Design review of an antibody Fv against a Gloeobacter histidine kinase

The target was a histidine kinase from Gloeobacter, possibly a single domain of it: MFDDWRIRYLLECLPQIAWTARANGALDCCNKRALDYTGMSGEQLQGWGWKAVVHPKDLPSCLQRGYKATRTGTSYAMEYRLRAGDGNYRWHLMQVQPIRDAEGRIAQWFGTCTDIDAYKSCIRPASDGESGQHES

The starting Fv, with its heavy chain (HC) and light chain (LC) each numbered sequentially: VH: QVQLQQSGAELVRPGASVTLSCKASGYNFTSSLMHWVKQTPVHGLEWIGTILPILDVTAYNQKFKGKAILTAGKSSSTAYMELRSLTSEDSAVYYCTGLGSVLAYWGQGTLVTVSA VL: DVVMTQTPLSLPVSLGDQASISCRSSQSLVHSDGKTGLHWYLQKPGQSPNLLIYKVSNRASGVPDRFSGSGSGTDFTLKISRVEAEDLGVYFCSQSSPKSDTFGGGTKLEIK

Predicted complex (target, then binder):
Amino acid sequence: MFDDWRIRYLLECLPQIAWTARANGALDCCNKRALDYTGMSGEQLQGWGWKAVVHPKDLPSCLQRGYKATRTGTSYAMEYRLRAGDGNYRWHLMQVQPIRDAEGRIAQWFGTCTDIDAYKSCIRPASDGESGQHES
Amino acid sequence: QVQLQQSGAELVRPGASVTLSCKASGYNFTSSLMHWVKQTPVHGLEWIGTILPILDVTAYNQKFKGKAILTAGKSSSTAYMELRSLTSEDSAVYYCTGLGSVLAYWGQGTLVTVSA
Amino acid sequence: DVVMTQTPLSLPVSLGDQASISCRSSQSLVHSDGKTGLHWYLQKPGQSPNLLIYKVSNRASGVPDRFSGSGSGTDFTLKISRVEAEDLGVYFCSQSSPKSDTFGGGTKLEIK
Repeated sequence: MFDDWRIRYLLECLPQIAWTARANGALDCCNKRALDYTGMSGEQLQGWGWKAVVHPKDLPSCLQRGYKATRTGTSYAMEYRLRAGDGNYRWHLMQVQPIRDAEGRIAQWFGTCTDIDAYKSCIRPASDGESGQHES
Repeated sequence: QVQLQQSGAELVRPGASVTLSCKASGYNFTSSLMHWVKQTPVHGLEWIGTILPILDVTAYNQKFKGKAILTAGKSSSTAYMELRSLTSEDSAVYYCTGLGSVLAYWGQGTLVTVSA
Repeated sequence: DVVMTQTPLSLPVSLGDQASISCRSSQSLVHSDGKTGLHWYLQKPGQSPNLLIYKVSNRASGVPDRFSGSGSGTDFTLKISRVEAEDLGVYFCSQSSPKSDTFGGGTKLEIK
């Protein structure tokens, strides 16, 4: 499905980080934007390697949301911090959707990460940069 | 079974716009490619563009950029193509087709006639 | 742009004949995964195109084994070992690539 040449080209056309994962959540593909941002190779990010670029304070909730989604088969979104190649973290909105087979079972996951750091800087007090708390 | 059911024939005036629809069933619409193809006697089959609904992302044949706009309703499993600023050269049969880079399934076609 | 050239434009046959249709691309259709994005379609009168052969030589579901595809790189051939009345119509080759699809101009298979 996401082995398709056109689909892989369309992933490269997105202005966002884009990725796919196996049913269990292990990363299987990401676009060049993900590689450029993180400074990591696809091989380094594949499987569970992506954990290394999630901010340590955000990783537990990221894993919990993913685990819940695998049990319930539901789409989800969350904000978390991803480490760039220079070592700095930026806030991203991650949006995740299941891809189902003909029997309705989850075959894969698809997700995007949109850089929202400039947005967060405009609306969040400068003294609180460690968690996903937001003005709302 | 995979089915692609297209909207009915359109008779429209030059300068107008029209939106064609393609309702998909029997497969996972959101994670599959949907393509649109134009057929005329002069030019044969021409690929217009492709949408991947789960990403809401499109690729267009350069010839059709600005002419065609592809969208999708994920909950309705329906692909749409808007044709803008119609001229007589837009008179054609238009097909939706999928599911991947191989065009394995085709809709029945929609005839668009642009006439003054 | 990838240009697809089919020959002949018209192919008159008698039923039971062998038929052969050529498709040539302006550039290699071999992609980075080693697979070739060359496909064949039949459009019967009054119908939509139907997939016959994908990726050079793979028959689509329900396509009889009298249809075969071959070729590599830029030169491709569709063969019909024994033409039947249901095989009449217009045959198109196409290429698929990451960025585009392009079709050949078509070959009309018709009775002499």

All structures and binding outcomes here came from prediction, with nothing measured in the laboratory.

The first mutant combined HC L52R/L55K with LC D33G, and computed binding went down from the starting design. HC Arg52 still lay against target Ile7, but HC Lys55 lost target Leu11 while keeping Leu14 and Phe110. LC Gly33 gave up the aspartate's hydrogen bond and packing with target Trp5, although HC Ser101 gained contact with that residue. Either placing charges against hydrophobic side chains or loosening the hold on Trp5 could explain the decline. The starting design remained the current lead.

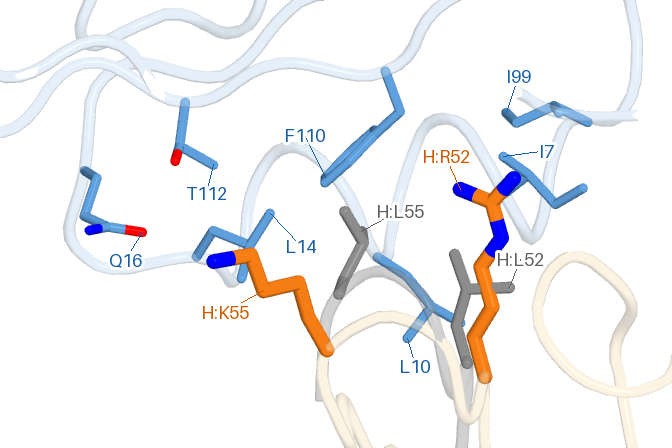
HC L52R/L55K near target Ile7, Leu14 and Phe110, with old side chains in gray, new ones in orange and target residues in blue. Only one of the repeated predictions is pictured each time, with dashes for its possible hydrogen bonds; the text counts only contacts that most of the models share.

LC T36S raised computed binding. The change removed a methyl group in CDR-L1 and kept the hydroxyl. Threonine and serine both only grazed target Trp5, so the contacts did not explain the gain. This mutant became the current lead.

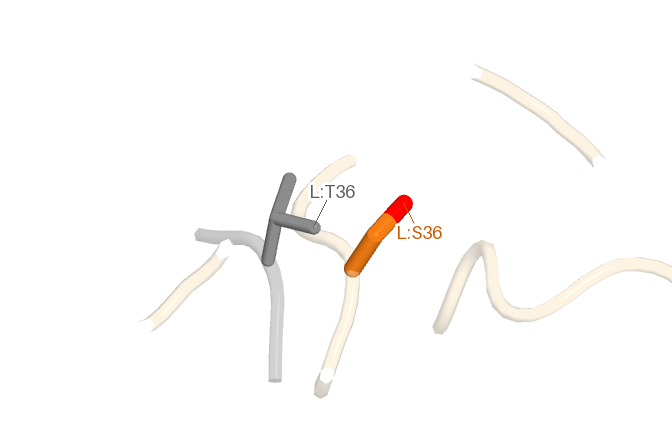
LC T36S, with no target residue near enough to be drawn.

With HC G100N, computed binding went up, and the change was carried forward. The glycine in CDR-H3 had hardly reached target Asp4, whereas asparagine rested against it, suggesting that a side chain here filled useful space. Elsewhere, HC Lys74 gained a hydrogen bond to target Gln97, while packing was lost between HC Asn28 and target Arg100 and between HC Ile54 and Gln97.

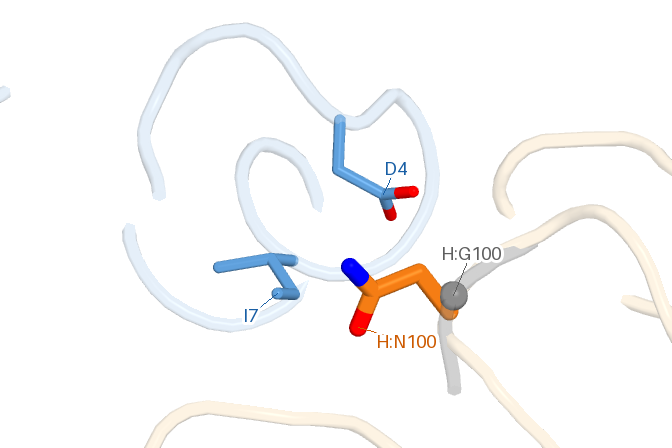
HC G100N beside target Asp4 and Ile7.

HC L33I/V57S together with LC S96N lowered computed binding. HC Ile33 added target Leu10 to the leucine's contacts with Arg6 and Ile7. HC Ser57 kept the valine's contact with Leu10, hydrogen-bonded to its backbone and reached target Leu14, and LC Asn96 met target Trp5 more fully than serine had. However, HC Leu52 lost target Met1, HC Asn100 lost target Asp4, and the HC Lys74 hydrogen bond disappeared. Those losses may have outweighed the gains, but no single change could be blamed, and none was kept.

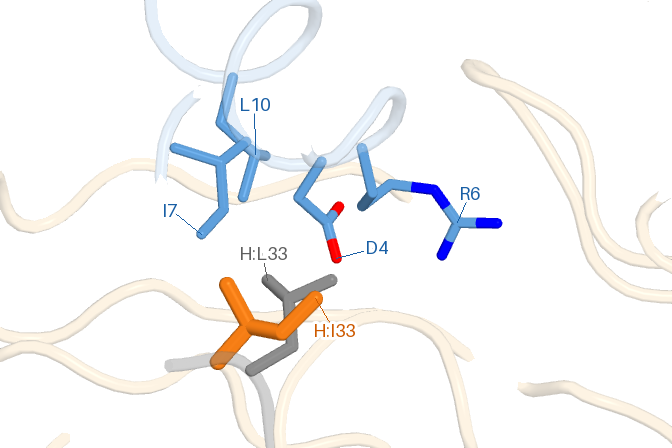
HC L33I among target Asp4, Arg6, Ile7 and Leu10.

LC P98Q sent computed binding down sharply. In the current lead, this CDR-L3 proline sat against target Trp5 and Tyr9, and its backbone hydrogen-bonded to target Arg6. The mutant could not be placed reliably on the target, leaving its contacts unknown. Proline probably supplied both a nonpolar surface for the aromatic rings and a constrained loop shape, which a flexible, polar glutamine would reproduce poorly.

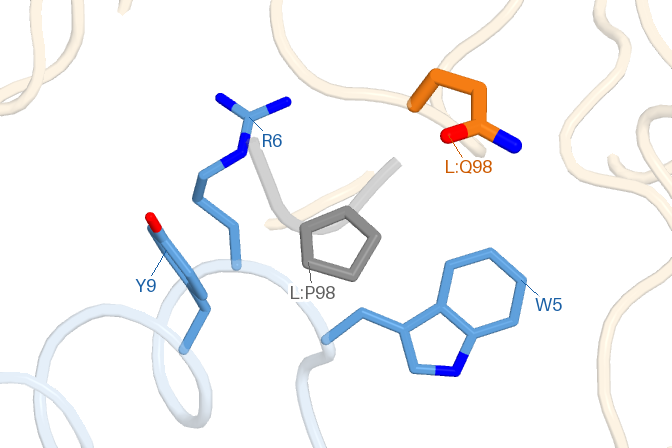
LC P98Q laid onto the earlier design's pose, with target Trp5, Arg6 and Tyr9.

For HC V57P/N100Y/S101T, computed binding went up by a large margin. HC Pro57 touched target Leu14 as well as Leu10, and HC Tyr100 took over the asparagine's packing against target Asp4. HC Thr101 kept the serine's backbone and side-chain hydrogen bonds to Asp4, adding contact with target Trp5 and a hydrogen bond to the backbone of target Arg6. HC His35 and Thr50 both gained packing against Arg6, and His35 also hydrogen-bonded to it.

In exchange, HC Ile54 and Lys74 lost their hydrogen bonds to target Gln97, and LC Lys35 left Trp5. A closer fit around target residues 4 to 6 was a plausible source of the gain, though the contributions of the individual changes could not be separated. All three entered the current lead.

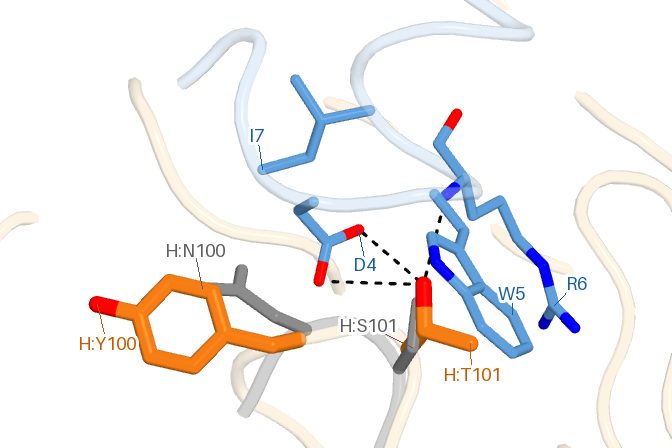
HC N100Y/S101T alongside target Asp4, Trp5, Arg6 and Ile7.

HC I54T brought a steep drop in computed binding. The CDR-H2 isoleucine had contacted target Met1, Gln97 and Phe110, of which threonine retained only Gln97. HC Leu52 picked up Phe110, among other new contacts, but HC Asn28 lost its hydrogen bond to the target Arg100 backbone, HC Ser31 left Met1, and HC His35 stopped packing against target Arg6. Threonine was probably too small and polar for this largely hydrophobic patch.

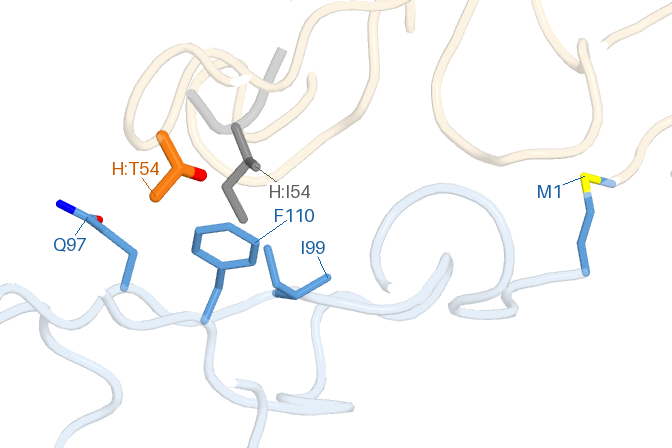
HC I54T with target Met1, Gln97, Ile99 and Phe110.

When HC S31I/H35W was combined with LC K99V, computed binding fell far below the current lead's. HC Ser31 had touched target Met1 and Ile99, HC His35 had packed against and hydrogen-bonded to target Arg6, and LC Lys99 had lain along target Tyr9. No dependable structure of the mutant complex emerged. A bulky tryptophan may have crowded the Arg6 site, but either of the other changes could also have been responsible.

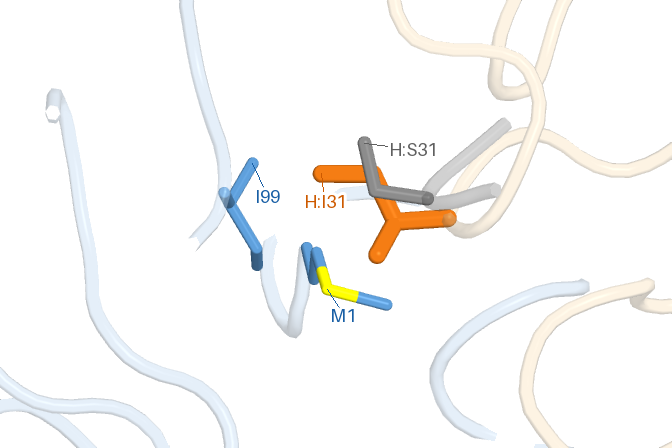
HC S31I laid onto the earlier design's pose, near target Met1 and Ile99.

HC L33H also took computed binding down a long way. The CDR-H1 leucine had rested against target Arg6 and Ile7, and with histidine the binding arrangement became too uncertain to interpret. A flat, polar ring was presumably a poor substitute for an aliphatic side chain against this part of the target helix.

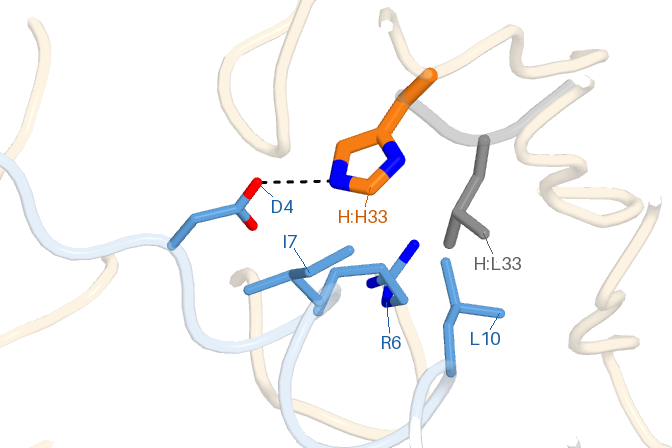
HC L33H near target Asp4, Arg6, Ile7 and Leu10.

The mutant carrying HC L33S/I54V and LC P98L showed a large fall in computed binding. It altered the HC leucine against target Arg6 and Ile7, the HC isoleucine against target Met1, Gln97 and Phe110, and the LC proline against target Trp5 and Tyr9. Its own contacts could not be assigned with confidence. Smaller HC side chains and a less constrained LC loop may each have contributed.

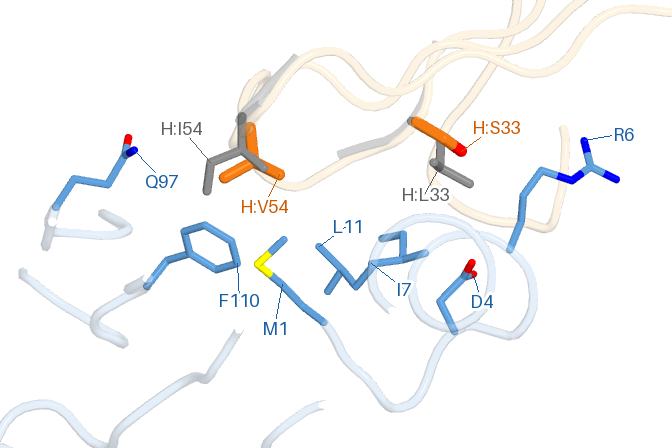
HC L33S/I54V laid onto the earlier design's pose, with target Met1, Arg6, Ile7, Gln97 and Phe110.

HC L52F left computed binding about level. Phenylalanine covered target Met1, Ile7 and Leu11, as leucine had, while HC Ser31 and Ile54 lost Met1 and HC Tyr100 lost target Asp4. The position seemed to accept a larger hydrophobic group without net benefit, and the current lead kept leucine.

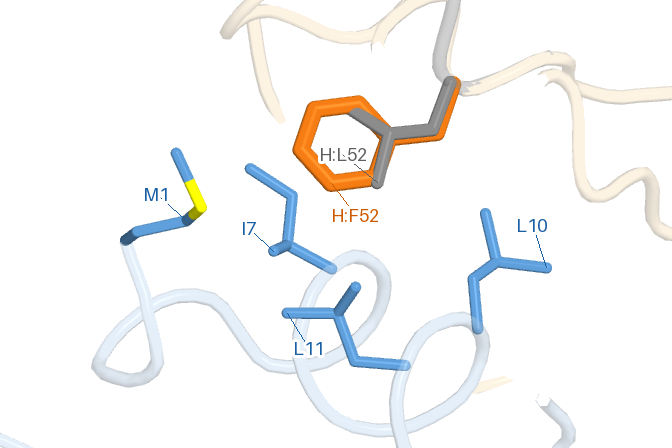
HC L52F among target Met1, Ile7, Leu10 and Leu11.

After HC T50S, computed binding was essentially unchanged. Serine preserved the hydrogen bond to target Arg6 but lost the threonine's packing against it, which suggested that the methyl group was dispensable. Both residues carried a hydroxyl, so the need for that group went untested. Threonine stayed.

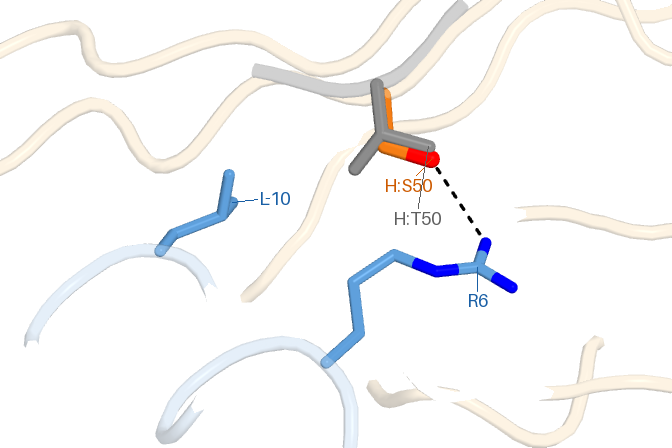
HC T50S beside target Arg6 and Leu10.

HC T101H made computed binding go down. Histidine maintained the backbone and side-chain hydrogen bonds to target Asp4 and added packing there, but lost the threonine's contact with target Trp5 and its bond to the target Arg6 backbone. HC His35 also lost its hold on Arg6. The larger ring apparently favored Asp4 at the expense of its neighbors, and the change was dropped.

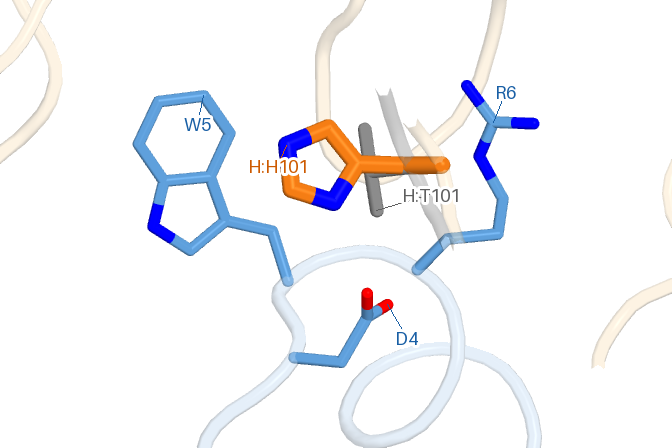
HC T101H with target Asp4, Trp5 and Arg6.

With HC I54L, computed binding held roughly steady, and isoleucine was retained. Leucine kept target Met1 and Phe110 and let go of Gln97. Threonine at this position had done the reverse and fared much worse, so the hydrophobic contacts appeared to matter more than the contact with Gln97.

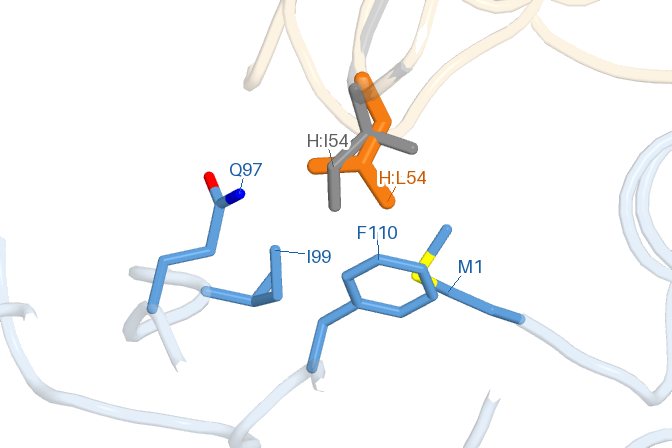
HC I54L near target Met1, Gln97, Ile99 and Phe110.

LC S97K cut computed binding severely. The serine's backbone had hydrogen-bonded to target Arg6, whereas lysine merely brushed target Trp5, and the Fv shifted on the target. HC Ser31 traded its packing with target Met1 and Ile99 for a backbone hydrogen bond to target Arg100, and HC Asn28 lost its own bond there. A long, positive side chain may have been incompatible with the loop's fit around the similarly charged Arg6.

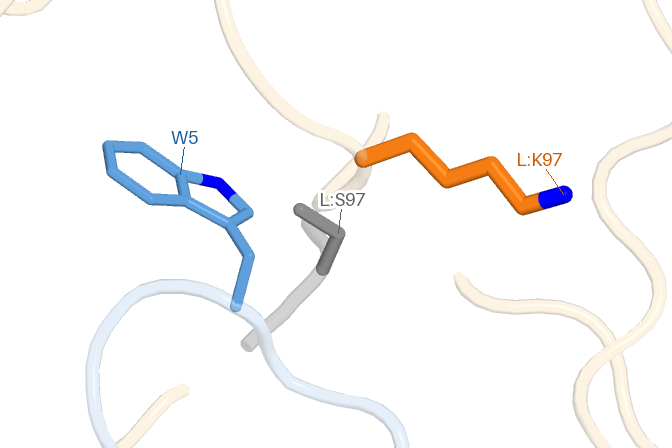
LC S97K near target Trp5, with the old binder laid onto the new pose.

LC D101E made little difference to computed binding. Glutamate preserved the aspartate's salt bridge with target Arg6, and HC Thr101 gained packing against that arginine. The site evidently had room for either length of acidic side chain, and the current lead kept aspartate.

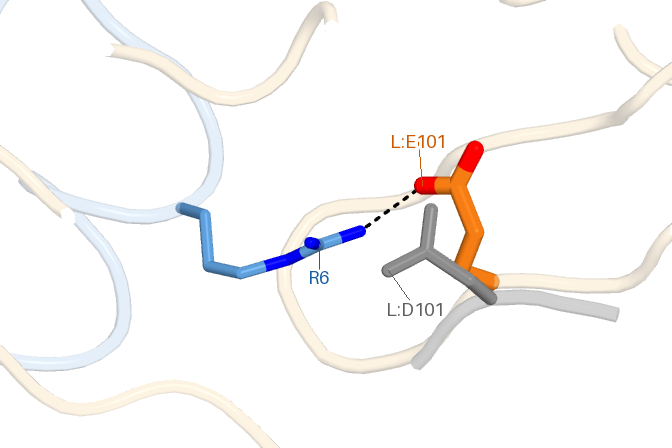
LC D101E beside target Arg6.

The best design overall carried LC T36S and HC V57P/G100Y/S101T, with HC position 100 having passed through asparagine. Its computed binding was far above that of the starting design, and its interface was predicted with confidence.

Its sequence was: VH: QVQLQQSGAELVRPGASVTLSCKASGYNFTSSLMHWVKQTPVHGLEWIGTILPILDPTAYNQKFKGKAILTAGKSSSTAYMELRSLTSEDSAVYYCTGLYTVLAYWGQGTLVTVSA VL: DVVMTQTPLSLPVSLGDQASISCRSSQSLVHSDGKSGLHWYLQKPGQSPNLLIYKVSNRASGVPDRFSGSGSGTDFTLKISRVEAEDLGVYFCSQSSPKSDTFGGGTKLEIK

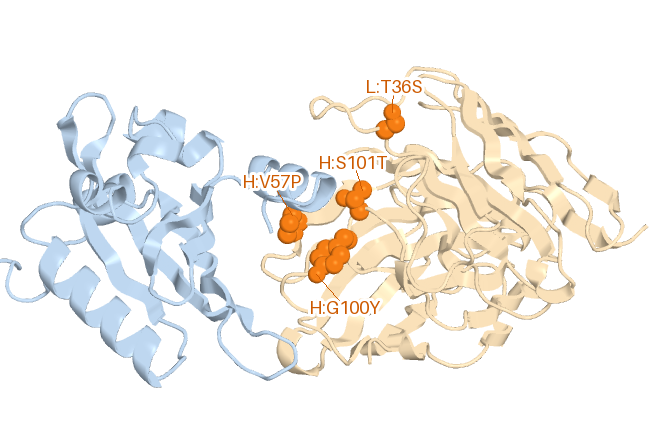
The whole final complex, with the target in pale blue, the binder in pale orange and side chains that differ from the start as orange spheres.

Taken together, the predictions favored a binder that enclosed target Arg6. That meant an acid at LC 101, either Asp or Glu, hydrogen bonds from HC His35 and from Thr or Ser at HC 50, and packing from HC Leu33. The backbone of LC Ser97, Pro98 and Ser100 completed the site. Next to it, target Asp4 and Trp5 were best served by a small hydroxyl-bearing residue at HC 101, with HC Tyr100 against Asp4 and LC His31, Asp33 and Pro98 around Trp5. Serine was preferred to threonine at LC 36, for no visible reason.

The predictions also favored a nonpolar CDR-H2: Leu or Phe at HC 52, Ile or Leu at HC 54 against target Met1 and Phe110, and HC Leu55 and Pro57 against target Leu14. HC Pro57, Tyr100 and Thr101 were supported only as a set. The clearest changes to avoid were threonine at HC 54, histidine at HC 33 or 101, lysine at LC 97 and replacement of LC Pro98. Positive charges at HC 52 and 55 and tryptophan at HC 35 were also suspect, though they appeared only alongside other changes.